Student: The target is a lectin-like protein from Protopterus annectens: MKSLVLFLSFLAVAWCTPKGLRGELHQNSTNGPQIEKTMIYGTATIHYFSTPKTFTDAEMYCRRYGRNGHLVSIHGVKLNNLVLHLVKYTHGKSTHTTWIGGMRFLQAQNYIWTDGSKWNYSKWVPGEPNNVKQKELCSEMYTGDYKPGLWNDVDCAKTRPFVCFY

The starting nanobody, numbered sequentially along its chain, is: QVQLQESGGGLVQAGGSLRLSCAASGSIFPANFVGWYRQAPGKEREFVAAILLTQGGAYADSVKGRFTISRDNAKNTVYLQMNSLKPEDTAVYYCAVLKSLSQPQLYWGQGTQVTVSS

Modelled complex:
Amino acid sequence: MKSLVLFLSFLAVAWCTPKGLRGELHQNSTNGPQIEKTMIYGTATIHYFSTPKTFTDAEMYCRRYGRNGHLVSIHGVKLNNLVLHLVKYTHGKSTHTTWIGGMRFLQAQNYIWTDGSKWNYSKWVPGEPNNVKQKELCSEMYTGDYKPGLWNDVDCAKTRPFVCFY
Amino acid sequence: QVQLQESGGGLVQAGGSLRLSCAASGSIFPANFVGWYRQAPGKEREFVAAILLTQGGAYADSVKGRFTISRDNAKNTVYLQMNSLKPEDTAVYYCAVLKSLSQPQLYWGQGTQVTVSS
């Protein structure tokens, strides 16, 4: 997948400095500008996509990147803060949330990461997860002004920006 | 229109192993959540394990380290490898597929009996 360099080119310079790789990095013409941001974490790439998708669509999208792409799994405060920093809300006091890769299966008590890694860290808002009406199975991070970096469970069918890890 | 068929149940002594299979006859979405539940006599059906497509797995605390869920996409089949079985694992085991995240309802198989004798 040679496109990894293309995604990194959205770091801070819209006209893409890495190699001037072709305009495959530019927006789809019908939907207006899409914001993508990337960061290297160890040997992996953390990649934010602003186009909202359902949790499942976001996970499937991440799986198309690299050999092992998934919604991000977070195993410590350092990565949690880096993901928050990468996303950074743009305006105001509005709530902004972003999919991360945690979920639980219906009636399960335990969460899993979609990449299969061990569930060994969480940063839930106090009182979460609350699984309102048995429908809130998927995890999001608050990435705006409200409780930045803390997690919430939410209906998986909602659409959100998302972060891939690959 | 997904139909699920479990197999591989039976009688086994404590400490033994069984491998359950769940064959699906309809199309399974690439992102289908597939899982195993169990129901002991007089108890409610409880979660055992789940997998999202081909990677990772979630497990109930009571089975972690002993049970492994896996999936073979070419055969449209999900497996539950059960090791170090205990009498309290005795139950009817059901395969389940989450049809849609927007309507999180499970399609169920008919179940397969697992009996662990002491």

All structures and binding outcomes here come from computation rather than measurement.

Binder Q55 rests against target H70, and L101 against target C156. Does Q55->D/L101->Y reduce affinity?

Tutor: Yes, predicted affinity drops. No reliable pose emerges, so neither the new charge nor the bulkier ring can be singled out.

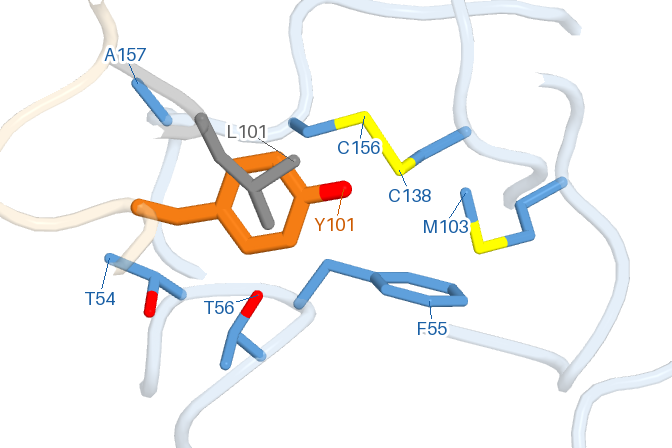
L101->Y near target F55, M103 and C156, with the old side chain gray, the new orange and the target blue. The close-ups each come from a single predicted structure, whose polar contacts are dashed; the description keeps to bonds found in a majority of the models.

Student: Binder Y59 has a backbone hydrogen bond to target N110, and A96 grazes target F105. Does Y59->R/A96->L raise, lower or preserve binding?

Tutor: It lowers predicted binding. The docking is too uncertain to explain why; arginine could in principle keep a backbone bond.

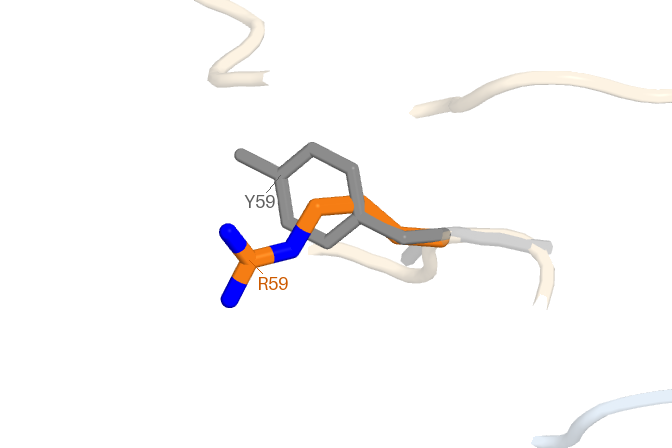
Y59->R overlaid on the earlier pose, with no target residue close enough to draw.

Student: Binder A58 brushes target I112, while L101 meets target C156. Would you expect A58->T/L101->I to help?

Tutor: No, it should hinder engagement. Both replacements branch near the backbone and might fit poorly, but no dependable pose confirms this.

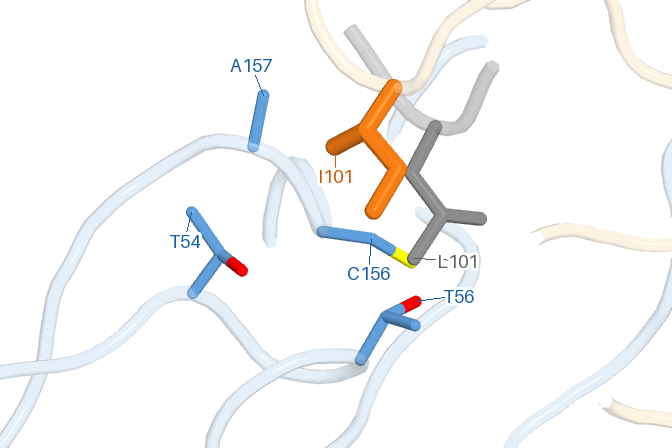
L101->I near target T56, C156 and A157.

Student: Binder F33 contacts target M103 and F105, G57 skims target I112, and binder L106 meets target F105 and L106. Does F33->M/G57->D/L106->I outperform the incumbent?

Tutor: No, it is predicted to underperform. With three mutations and an unsettled pose, the cause stays open.

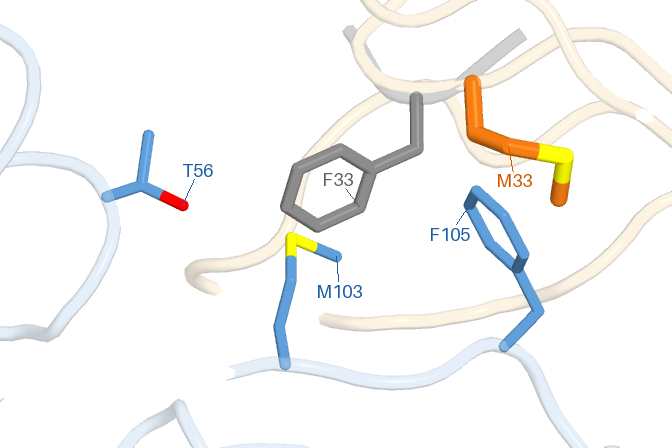
F33->M near target T56, M103 and F105.

Student: Binder P30 leans on target M60, and F33 on target M103 and F105. Does P30->Y/F33->S, both in CDR1, reduce affinity?

Tutor: Yes, modelled affinity decreases. The new contacts are uncertain, though serine plausibly leaves those hydrophobic target side chains less covered.

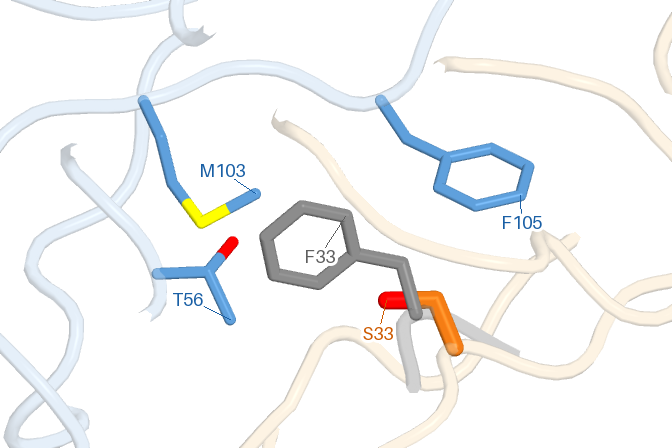
F33->S near target T56, M103 and F105.

Student: In CDR3, A96 only grazes target F105, while binder L106 lies against target F105 and L106. What does A96->I/L106->Y do to binding?

Tutor: It roughly preserves predicted binding, so the start remains the incumbent. I96 packs against target F105 and L106, and Y106 contacts target L106 and hydrogen-bonds to its backbone. The pose shifts, adding packing on target L106 and L137, but binder Y37 loses its bond to that same backbone, and contacts with target M60 and A108 disappear. Gains and losses seem to cancel.

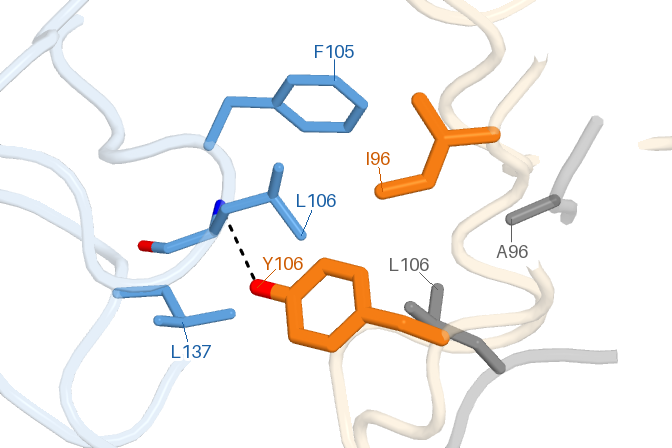
A96->I/L106->Y near target F105, L106 and L137.

Student: In CDR2, L52 touches target M103 and T114, and L53 touches target R63, in a helix. Should L52->K/L53->E help?

Tutor: No, it is expected to hinder binding, and the binder has no clear placement. Burying charges where leucines sat may cost more than any pairing with R63 returns.

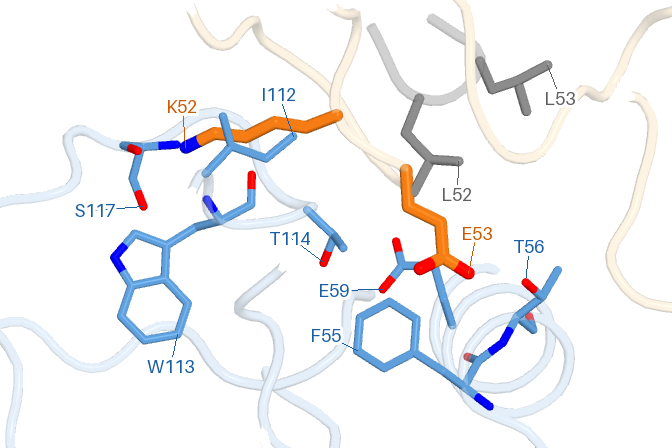
L52->K/L53->E overlaid on the earlier pose, near target E59, I112 and T114.

Student: Binder G35 lies just within reach of target F105, and L98 presses against it. Is it fair to say G35->P/L98->V beats the incumbent?

Tutor: No, it underperforms in the prediction, without a trustworthy pose. Proline might strain the backbone, or the shorter valine might lose the ring.

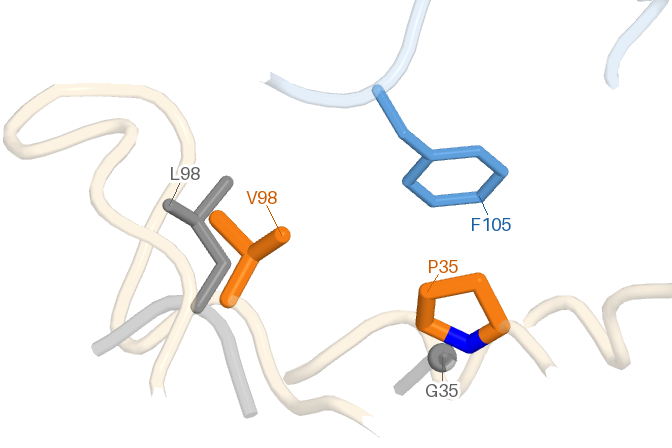
G35->P/L98->V beside target F105.

Student: Binder L98 and L106 both contact target F105, the latter also target L106. Does L98->Y/L106->F weaken binding?

Tutor: Yes, computed affinity falls. Two added rings may crowd F105, although their arrangement is unresolved.

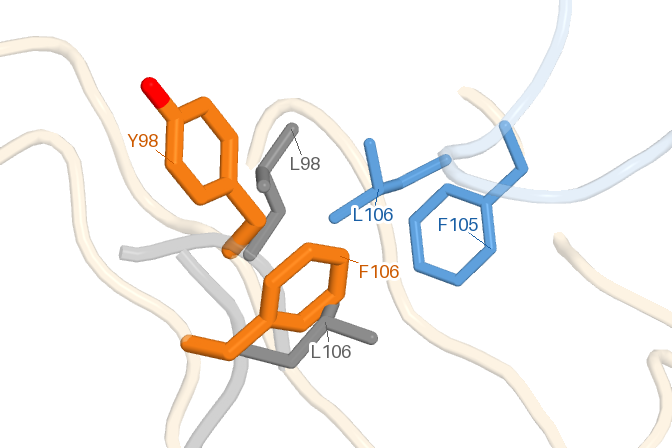
L98->Y/L106->F overlaid on the earlier pose, beside target F105 and L106.

Student: Binder F33 sits on target M103 and F105, and G57 skims target I112. Does F33->M/G57->T raise, lower or preserve binding?

Tutor: It raises predicted binding greatly, and this design becomes the incumbent. M33 keeps both contacts and adds target R104 and I112, while T57 still only skims I112. Binder T54 gains a hydrogen bond to the target T114 backbone and packing against D115. Binder P104 reaches target L137, and L53 leaves target R63.

Flexible methionine may let the binder settle against these loops. Yet the same mutation fares worse alongside G57->D/L106->I, so its partners matter and the credit belongs to the pair.

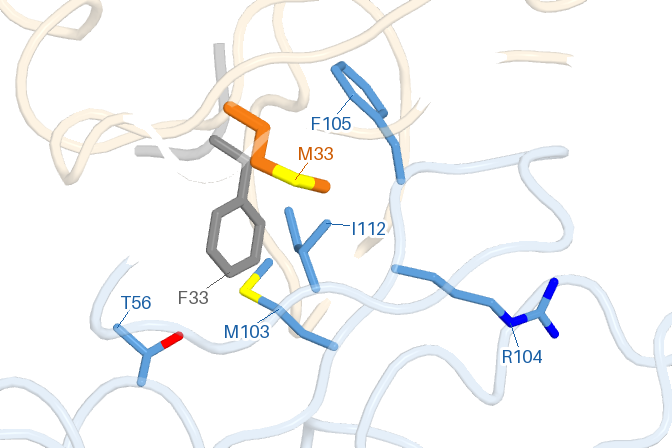
F33->M near target M103, R104, F105 and I112.

Student: In this incumbent, Y59 bonds through backbone to target N110, S102 touches target A157, and P104 meets target K135 and L137. Would Y59->E/S102->A/P104->R help?

Tutor: Yes, it is predicted to help, and all three mutations carry forward. E59 and A102 keep the earlier contacts. Binder R104 lies along target L106, K135 and L137 and forms a salt bridge with target D155, while L101 gains target C138. The bridge plausibly outweighs repulsion from nearby K135, though the arginine's effect is not isolated.

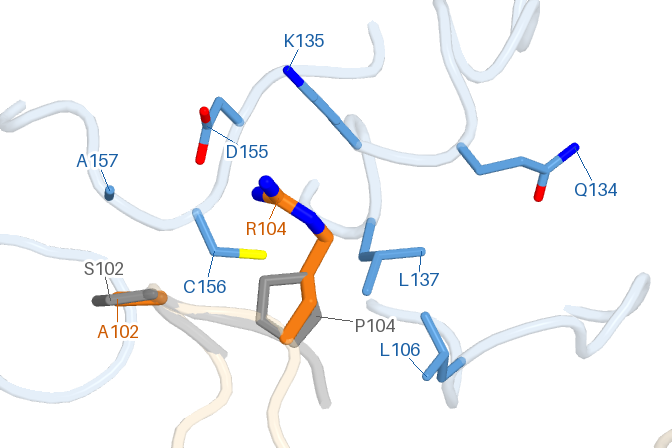
S102->A/P104->R near target K135, L137, D155 and A157.

Student: Binder N32 hardly reaches target R63, and R104 holds that bridge to target D155. Does N32->S/R104->N outperform the new incumbent?

Tutor: No, its predicted binding is far weaker. S32 makes no lasting contact, and N104 trades the bridge and packing for a hydrogen bond to the target K135 backbone. Binder E59 also loses target N110, and L101 loses target L137. Arginine's reach and charge are probably missed.

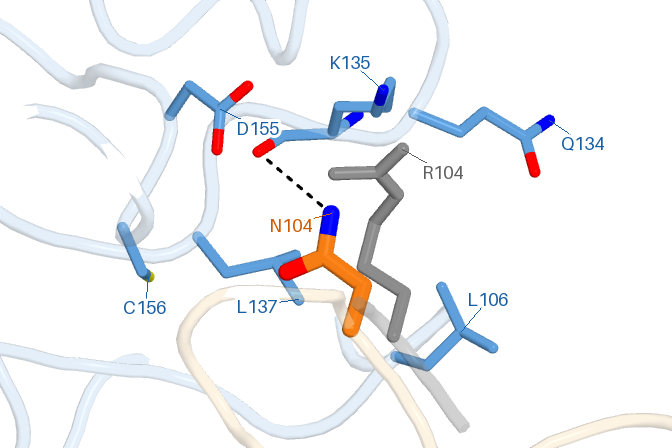
Binder R104->N near target K135, L137 and D155.

Student: Binder V34 brushes target F105, E59 has the backbone bond to target N110, and binder L106 contacts target F105 and L106. Does V34->P/E59->Q/L106->I reduce affinity?

Tutor: Yes, predicted affinity falls sharply, with no convincing pose. Proline might distort the backbone beside binder M33, but the other mutations could contribute.

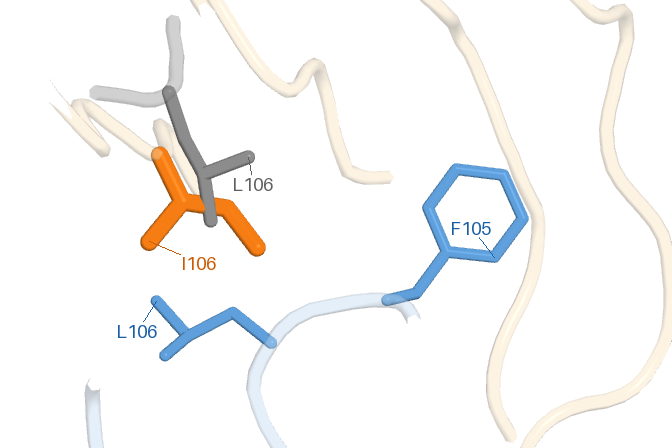
Binder L106->I beside target F105 and L106.

Student: Binder G56 grazes target G116, and binder L106 rests on target F105 and L106. Which way does G56->R/L106->I move binding?

Tutor: It lowers modelled binding greatly and leaves the contacts undetermined. Arginine may not fit where glycine sits. Every design containing L106->I also fares worse, though that mutation never appears alone.

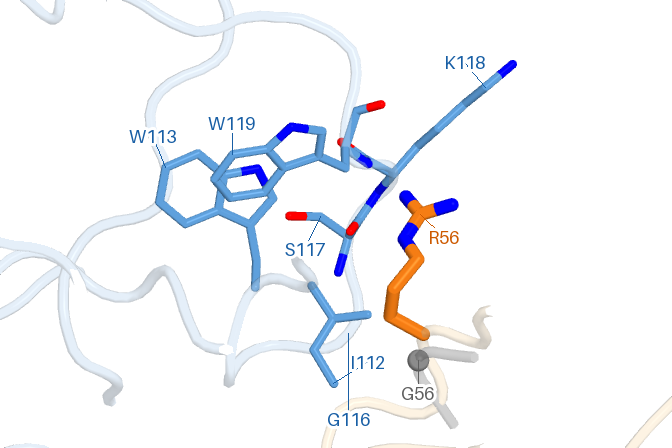
G56->R overlaid on the earlier pose, near target I112, G116 and K118.

Student: Binder N32 brushes target R63, T54 bonds to the target T114 and G116 backbones, and R104 pairs with target D155. Would you expect N32->V/T54->I/R104->E to help?

Tutor: No, it is expected to hinder engagement severely. Without a credible pose, I can only infer why: isoleucine lacks threonine's hydrogen-bonding hydroxyl, and glutamate could repel D155.

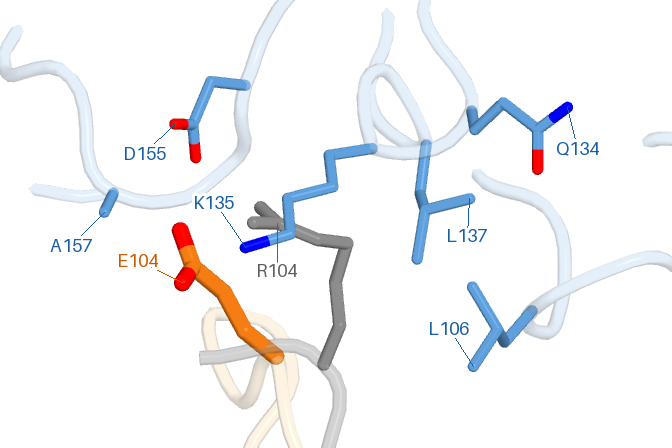
Binder R104->E near target K135, L137 and D155.

Student: Besides those backbone bonds, binder T54 touches target D115, while A96 skims target F105. Does T54->N/A96->Y beat the incumbent?

Tutor: No, it is predicted to fall far short, with uncertain docking. Asparagine is polar but may lack threonine's geometry, and tyrosine may overfill position 96.

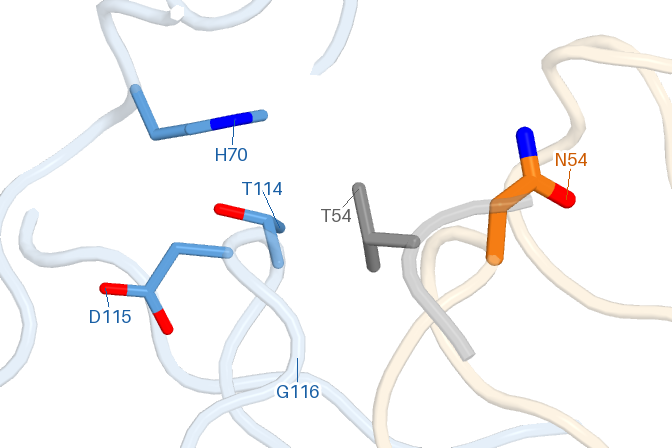
T54->N overlaid on the earlier pose, near target T114, D115 and G116.

Student: Binder A96 lightly touches target F105, and R104 bridges to target D155. Does A96->F/R104->Q reduce affinity?

Tutor: Yes, computed affinity drops steeply. No firm pose shows why, but neutral glutamine cannot form the salt bridge, and phenylalanine may crowd its neighbours.

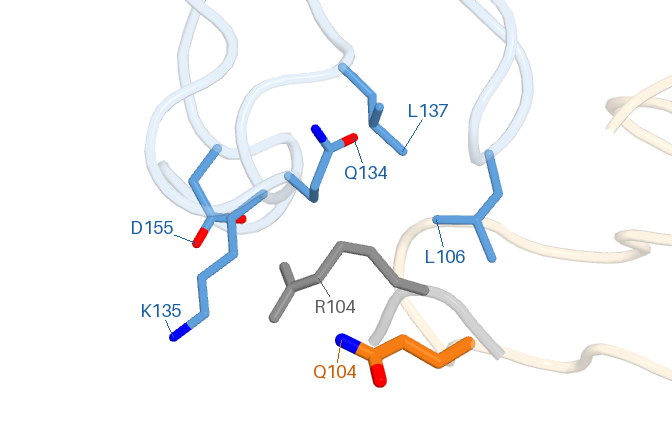
Binder R104->Q overlaid on the earlier pose, near target K135, L137 and D155.

Student: Which design is best overall?

Tutor: The one carrying F33->M/G57->T/Y59->E/S102->A/P104->R. It is predicted to bind far better than the start, with moderate confidence in its interface. Its sequence is: QVQLQESGGGLVQAGGSLRLSCAASGSIFPANMVGWYRQAPGKEREFVAAILLTQGTAEADSVKGRFTISRDNAKNTVYLQMNSLKPEDTAVYYCAVLKSLAQRQLYWGQGTQVTVSS

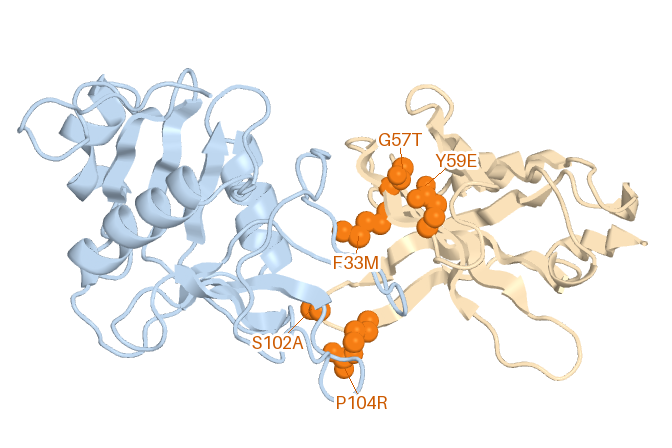
The whole final complex, target pale blue and binder pale orange, with side chains that differ from the start as orange spheres.

Student: What does this target want from a binder?

Tutor: The predictions favor a hydrophobic cradle for the target's loop residue F105, built from binder M33, Y37, F47, A50 and L106, with Y37 also bonding to the target L106 backbone. Leucine at binder position 101 covers a second patch, formed by target F55, M103, L137, C138 and C156. Binder L52 packs against target I112 and T114, and small A102 against target A157.

Around that core, they favor well-placed polar contacts: threonine at binder 54 for the target T114 and G116 backbones, a backbone bond from binder 59 to target N110, and a long, positive side chain at binder 104 for target D155.

They disfavor designs with prolines at binder 34 or 35, charges at 52 and 53, arginine at 56, aromatic rings at 96, isoleucine at 106, or replacements for T54, L98, L101 or R104. Because these mutations all come in combinations, each warning about a single position remains an inference.